The starting design is a nanobody directed at a DUF2795 domain-containing protein from Oceanidesulfovibrio. It finds no well-defined seat on the target, so it has no contacts to describe. Every structure and binding effect here is computed rather than measured.

Target: MSHYKPEEMAALSRYLKDANFPATRKSIMELAVENGAPERSLEALAKIPDRDYIHLDDVVEQVGSLHK

Starting nanobody: QVQLVESGGGVVQPGRSLRLSCAASGSISNAILLGWYRQAPGKQRELVASILVRDGEINYADSVKGRFTISRDNSKNTMYLQMNSLKPEDTAVYYCYAFIRLRRGSGGPGVPEYWGQGTQVTVSS

Co-folded model of the target and the binder:
Amino acid sequence: MSHYKPEEMAALSRYLKDANFPATRKSIMELAVENGAPERSLEALAKIPDRDYIHLDDVVEQVGSLHK
Amino acid sequence: QVQLVESGGGVVQPGRSLRLSCAASGSISNAILLGWYRQAPGKQRELVASILVRDGEINYADSVKGRFTISRDNSKNTMYLQMNSLKPEDTAVYYCYAFIRLRRGSGGPGVPEYWGQGTQVTVSS
Repeated sequence: MSHYKPEEMAALSRYLKDANFPATRKSIMELAVENGAPERSLEALAKIPDRDYIHLDDVVEQVGSLHK
Repeated sequence: QVQLVESGGGVVQPGRSLRLSCAASGSISNAILLGWYRQAPGKQRELVASILVRDGEINYADSVKGRFTISRDNSKNTMYLQMNSLKPEDTAVYYCYAFIRLRRGSGGPGVPEYWGQGTQVTVSS
């Protein structure tokens, strides 16, 4: 299965709720690992652009783009 | 801990091929994602090719699709990037990359990513 499931995408904001923005991709990945994000979510985060993110919606949008 | 070492970079003419290798000092069979990034002068580092280890899904940046092939040889703990039909815009430092879930002994939320030192690829006429 090459696509991330909708429930995996919906849960992403829960794993990142305590993030301090602006945030680097590295810090977002670290927080997700700390909060027990499943491997599928970590895979998604490792594929989004390696740049600073201005808010949580910015991250969710980029992960959503991986579904194309 | 894992160390990644790239090799195979060089100077070549447009249209030629190069094959990059990435040897790992620790096992990468349990990685979440393996891949190659590149960074051209003045540009952000971009993911060029990746393998999702769990299911073997391979992804390429649009700019290299059809010309580059990522592969790996688990028996040698090595990853490869075959770069065909090279163009001047492929000129960059290429980095081997691994995202590996840290388990026991890491303590807190460590940095789960490992980067090679980079190998220069220059495509010029």

Residues are numbered sequentially along each chain, not by an antibody scheme. All substitutions are in the nanobody, and each mutant is built on and compared with the working design, the best so far.

Q: What does Ile32Val + Arg54Lys + Tyr97Val, one substitution in each CDR, do to the interaction?

A: It is predicted to loosen it. Two side chains shorten and an aromatic ring disappears, but the mutant has no settled position that could explain the loss.

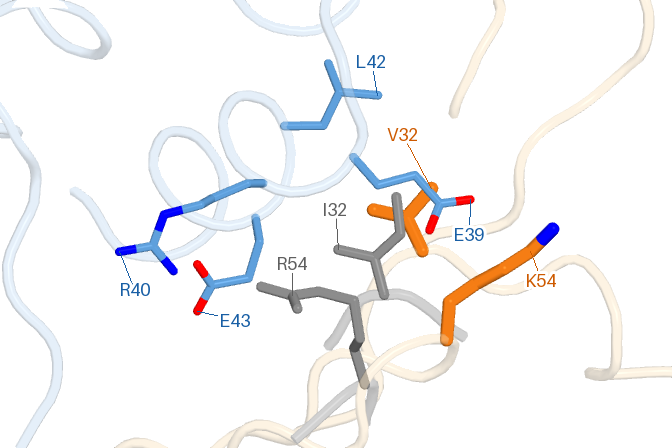
Ile32Val and Arg54Lys with target Glu39, Arg40, Leu42 and Glu43, showing old side chains in gray, new ones in orange and target residues in blue. These views use one predicted model apiece and draw its polar contacts as dashes; some don't hold up in repeat predictions, and the text doesn't count them.

Q: Is Phe99Tyr + Pro109Ala, both in CDR3, predicted to bind more tightly or more loosely?

A: More loosely, by prediction. The ring gains a hydroxyl and the loop loses a rigid proline, and the nanobody's placement stays uncertain.

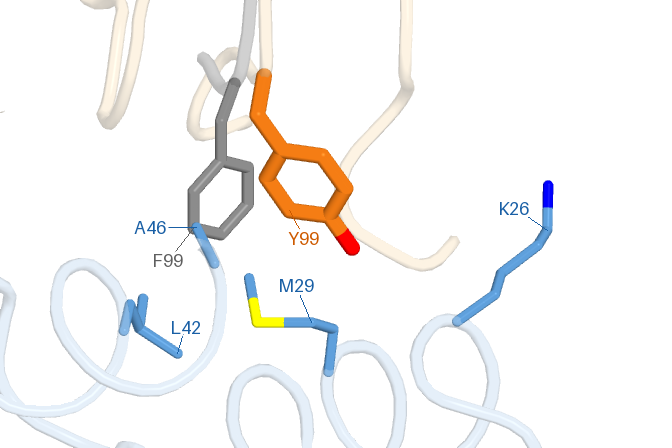
Phe99Tyr with target Lys26, Met29, Leu42 and Ala46.

Q: Does Leu33Thr + Glu113Asp, in CDR1 and CDR3, gain or sacrifice predicted binding strength?

A: Modelled strength is sacrificed. A smaller, polar residue at 33 and a shorter acid at 113 establish no reliable contacts.

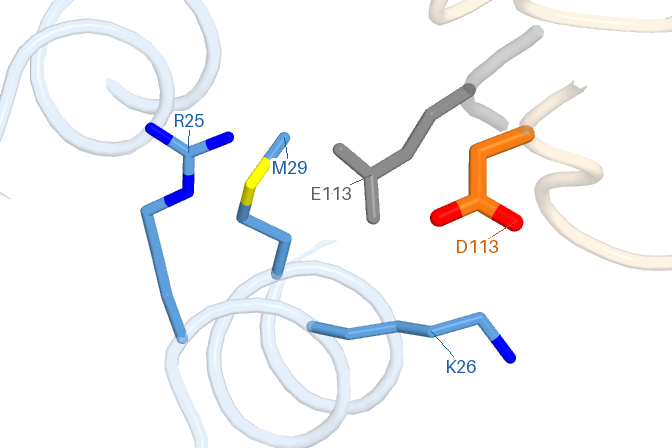
Glu113Asp with target Arg25, Lys26 and Met29.

Q: Is Leu33Ile + Leu52Tyr + Pro109Arg, spanning the three CDRs, expected to be a less or more avid binder?

A: Less avid, the prediction says. It moves a branch point, adds a ring and introduces a positive charge, with no clear interface emerging.

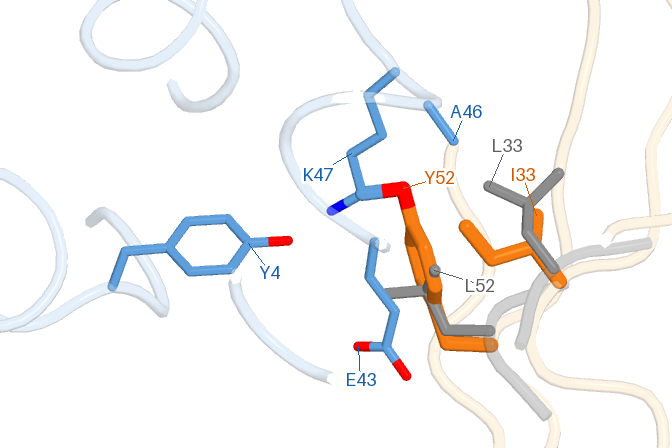
Leu52Tyr and Leu33Ile with target Tyr4, Glu43, Ala46 and Lys47.

Q: What's the verdict on Arg54Gln + Asp55Asn in CDR2?

A: Unfavorable: weaker predicted binding. Neutral amides replace two neighboring charges, and the mutant remains unplaced.

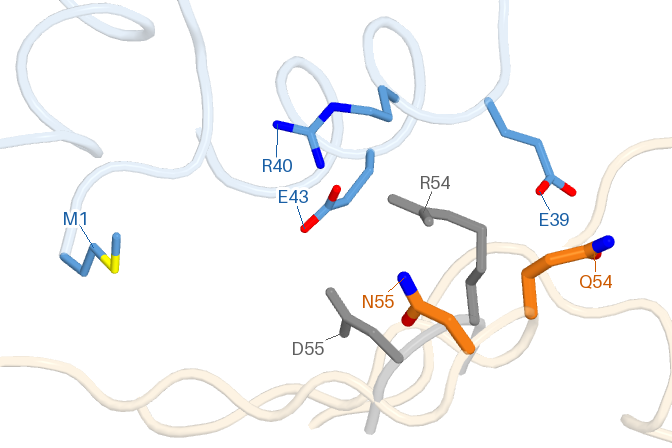
Arg54Gln and Asp55Asn with target Met1, Glu39, Arg40 and Glu43.

Q: What does Leu33Val + Arg101Ile + Val111Leu, in CDR1 and CDR3, do to the interaction?

A: Nothing notable is predicted. CDR3 becomes more hydrophobic without finding a definite site, and the working design stays as it is.

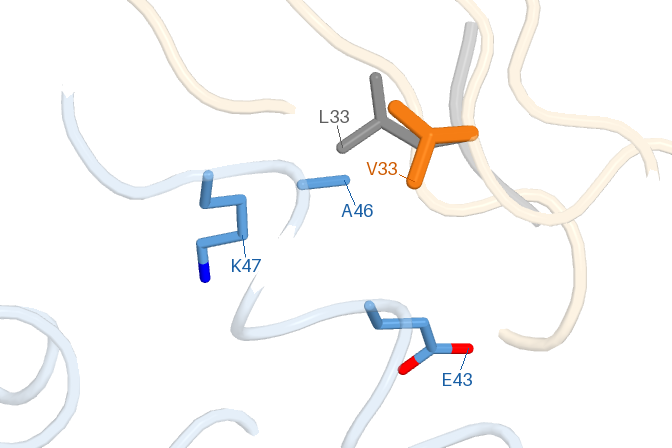
Leu33Val with target Glu43, Ala46 and Lys47.

Q: Is modelled binding tighter or looser with Ile32His in CDR1 and Tyr97Gln + Glu113Tyr in CDR3?

A: Looser, as computed. All three side chains change character, and without a trustworthy arrangement none can be singled out.

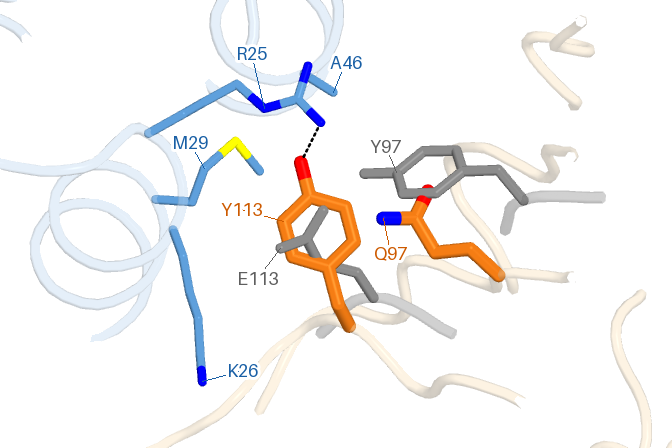
Glu113Tyr and Tyr97Gln with target Arg25, Lys26, Met29 and Ala46.

Q: Does Asp55Thr + Phe99Tyr, in CDR2 and CDR3, gain or sacrifice computed strength?

A: It sacrifices predicted strength and again fails to settle. Both mutants with Tyr99 fare worse, though each carries another substitution.

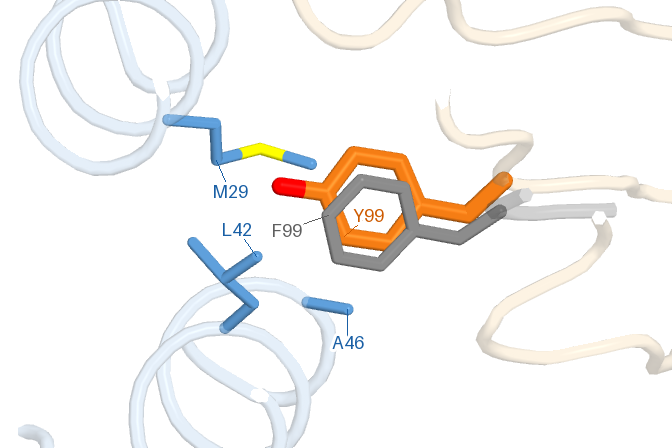
Phe99Tyr with target Met29, Leu42 and Ala46.

Q: Is Leu33Tyr + Pro112Arg, in CDR1 and CDR3, expected to bind less or more avidly?

A: Less avidly, in the prediction. The larger side chains bring no dependable contacts, leaving the cause unclear.

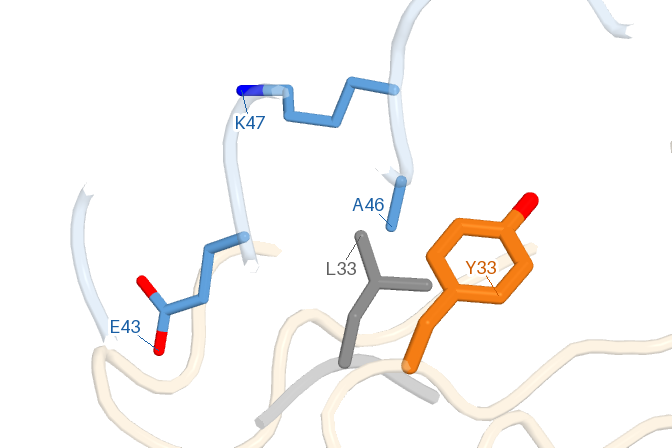
Leu33Tyr with target Glu43, Ala46 and Lys47.

Q: What's the verdict on Leu33Met + Phe99Leu, in CDR1 and CDR3?

A: Favorable: predicted binding strengthens, and this becomes the working design. The nanobody now has a defined position against a helical face of the target. Met33 rests against target Ala46 and Lys47, and Leu99 against target Met29 and Leu42. Flexible nonpolar side chains may fit this hydrophobic patch better than a ring at 99, although the two substitutions share the credit.

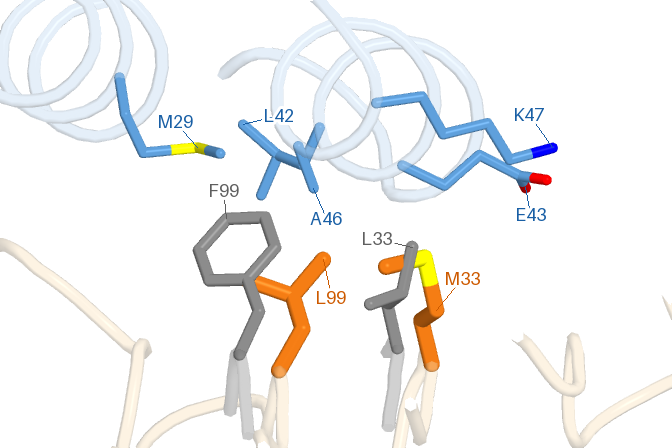
Phe99Leu and Leu33Met with target Met29, Leu42, Glu43, Ala46 and Lys47.

Q: What does Leu52Phe + Pro109Arg do to the interaction? Leu52 in CDR2 lies against target Glu43, while Pro109 in CDR3 has no lasting contact.

A: It tightens the predicted interaction, and both substitutions are kept. Phe52 spreads across target Glu39, Arg40 and Glu43, probably covering the hydrocarbon parts of those charged side chains. Arg109 forms a salt bridge with target Glu34. Elsewhere, nanobody Glu57 pairs with target Arg40, Met33 reaches target Glu43, and Val111 meets target Lys26. Arg109 also appeared in an earlier mutant predicted to be weaker, so any benefit seems to depend on its context.

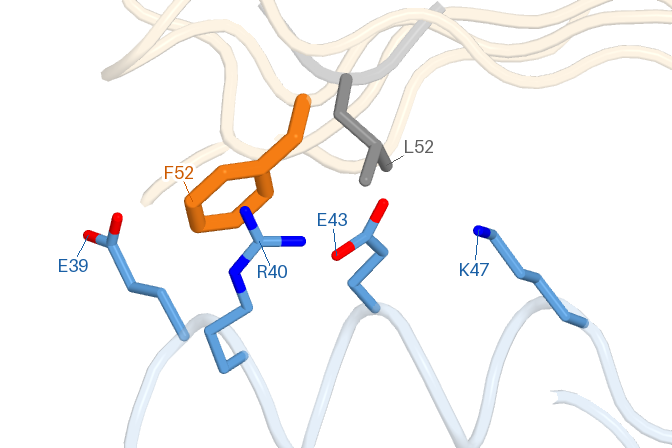
Leu52Phe with target Glu39, Arg40, Glu43 and Lys47.

Q: Is Met33Leu + Arg54Lys + Gly110Tyr predicted to bind more tightly or more loosely? Met33 touches target Glu43, Ala46 and Lys47, Arg54 forms a salt bridge with target Glu39, and Gly110 in CDR3 grazes target Glu30.

A: More tightly, by prediction, and all three carry forward. The restored Leu33 keeps only target Glu43, Lys54 just brushes target Glu39, and Tyr110 skims target Val33. Nanobody Leu99 loses target Met29, and Val111 loses target Lys26 and Glu30. These thinner contacts do not explain the gain. It may come from Arg109, which now lies against target Val33 and hydrogen-bonds to the backbone there and at target Ala37. Methionine at 33 is evidently dispensable in this setting.

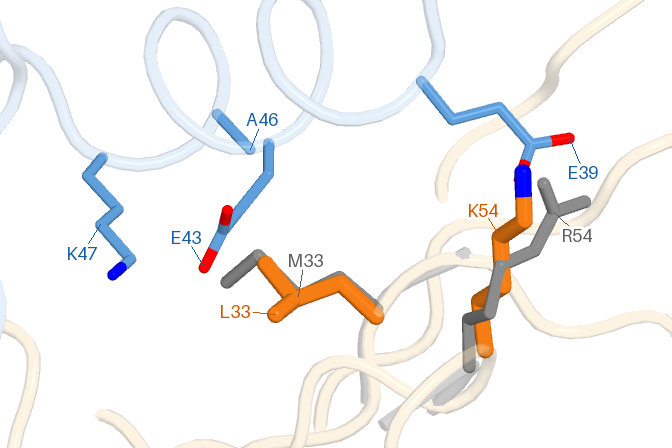
Met33Leu and Arg54Lys with target Glu39, Glu43, Ala46 and Lys47.

Q: Does Tyr97Phe + Arg101Tyr gain or sacrifice modelled strength? Both are in CDR3, where Tyr97 touches target Ala46 and Arg101 forms a salt bridge with target Glu39.

A: It sacrifices a great deal of predicted strength, and the defined binding position dissolves. Tyrosine cannot replace arginine's charge, so the lost pairing with target Glu39 is a likely cause, though the missing hydroxyl at 97 may also matter.

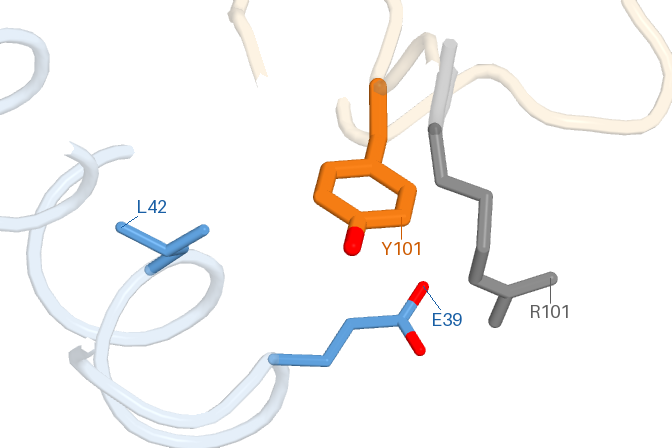
Arg101Tyr with target Glu39 and Leu42.

Q: Is Asp55Arg + Leu99Ile expected to bind less or more avidly? Asp55 in CDR2 forms a salt bridge with target Arg40, and Leu99 sits against target Leu42.

A: Far less avidly, as modelled, and the mutant can no longer be placed reliably. The charge reversal would set arginine against target Arg40, plausibly turning attraction into repulsion. Isoleucine branches closer to the backbone than leucine and may also fit the hydrophobic patch poorly.

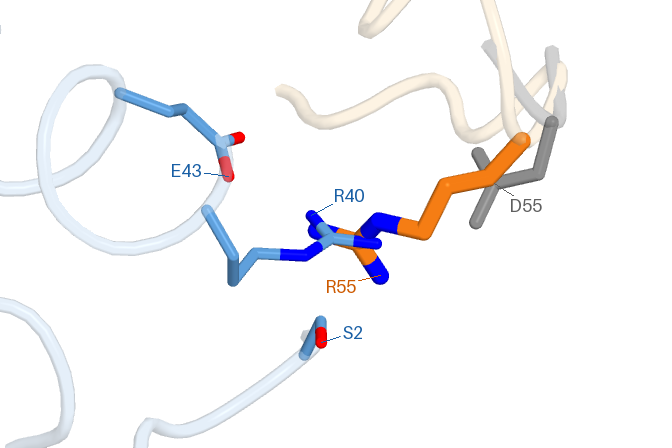
Asp55Arg with target Ser2, Arg40 and Glu43, the mutant overlaid on the working design's pose.

Q: What's the verdict on Asn30Gly + Val111Leu + Pro112Gly? Val111 in CDR3 touches target Val33 and Leu42, while Asn30 in CDR1 and Pro112 make no persistent contact.

A: Favorable: stronger predicted binding, giving a new working design. Leu111 keeps both partners and adds target Met29, suggesting that the longer side chain fills the patch better. Neither glycine makes steady contact, but they may let the loops adjust. Nanobody Ile32 gains target Leu42, Leu33 gains target Lys47, and Glu113 gains target Met29. In exchange, nanobody Tyr37 and Tyr97 let go of target Ala46, and Arg109 loses its hydrogen bond to target Val33.

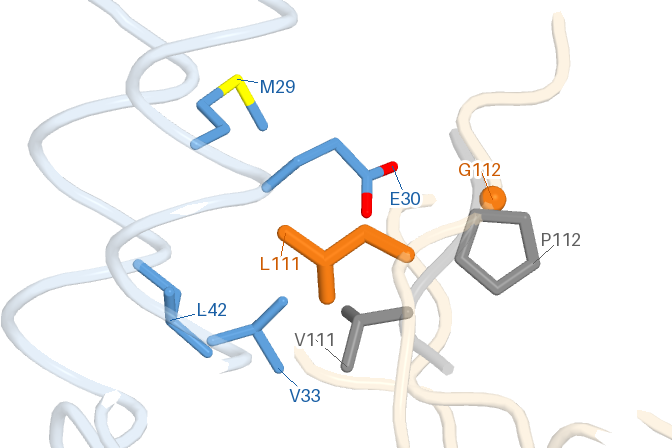
Val111Leu and Pro112Gly with target Met29, Glu30, Val33 and Leu42.

Q: What does Ile32Tyr + Asn59Leu do to the interaction? Ile32 lies against target Glu39 and Leu42, and Asn59 in CDR2 against target Lys68.

A: It loosens the predicted interaction, and neither substitution is kept. Tyr32 retains both partners, adds target Met29, Glu43 and Ala46, and hydrogen-bonds to target Glu39, while Leu59 has no lasting contact. The whole nanobody shifts. Its Tyr37, Phe52 and Lys54 pick up target Asp50, Lys47 and Glu43 respectively, but Leu33 loses target Glu43 and Lys47, and framework Leu47 also leaves target Lys47. The bulky ring may displace a better overall fit, so a residue with more contacts need not make a better design.

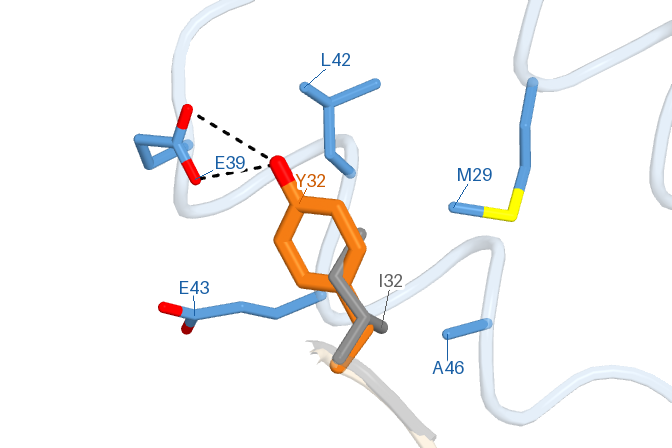
Ile32Tyr with target Met29, Glu39, Leu42, Glu43 and Ala46, the earlier nanobody overlaid on the mutant's pose.

The best design overall carries Asn30Gly + Leu52Phe + Arg54Lys + Phe99Leu + Pro109Arg + Gly110Tyr + Val111Leu + Pro112Gly. It is predicted to bind far better than the start, through a confidently modelled interface.

Final nanobody: QVQLVESGGGVVQPGRSLRLSCAASGSISGAILLGWYRQAPGKQRELVASIFVKDGEINYADSVKGRFTISRDNSKNTMYLQMNSLKPEDTAVYYCYALIRLRRGSGGRYLGEYWGQGTQVTVSS

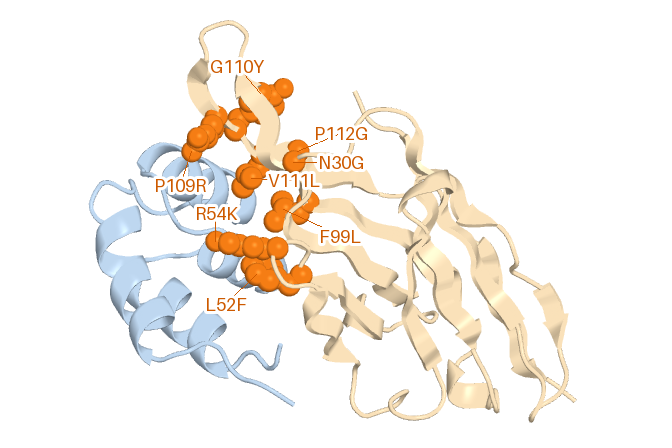
The final complex, with the target in pale blue, the nanobody in pale orange and side chains that differ from the start as orange spheres.

For this target, the predictions favor aliphatic side chains over the patch formed by its Met29, Val33 and Leu42, supplied by nanobody Ile32, Leu99 and Leu111. Alongside, nanobody Phe52 covers target Glu39, Arg40 and Glu43, nanobody Leu33 and Leu47 lean on target Lys47, and Asn59 meets target Lys68. The predictions also favor complementary charges: nanobody Asp55 and Glu57 for target Arg40, Arg101 for target Glu39, and Glu113 for target Arg25. They argue against reversing the charge at 55, removing it at 101 in the docked design, or placing aromatic rings at 32 and 99. Every mutant combines substitutions, so these position-by-position preferences remain inferences.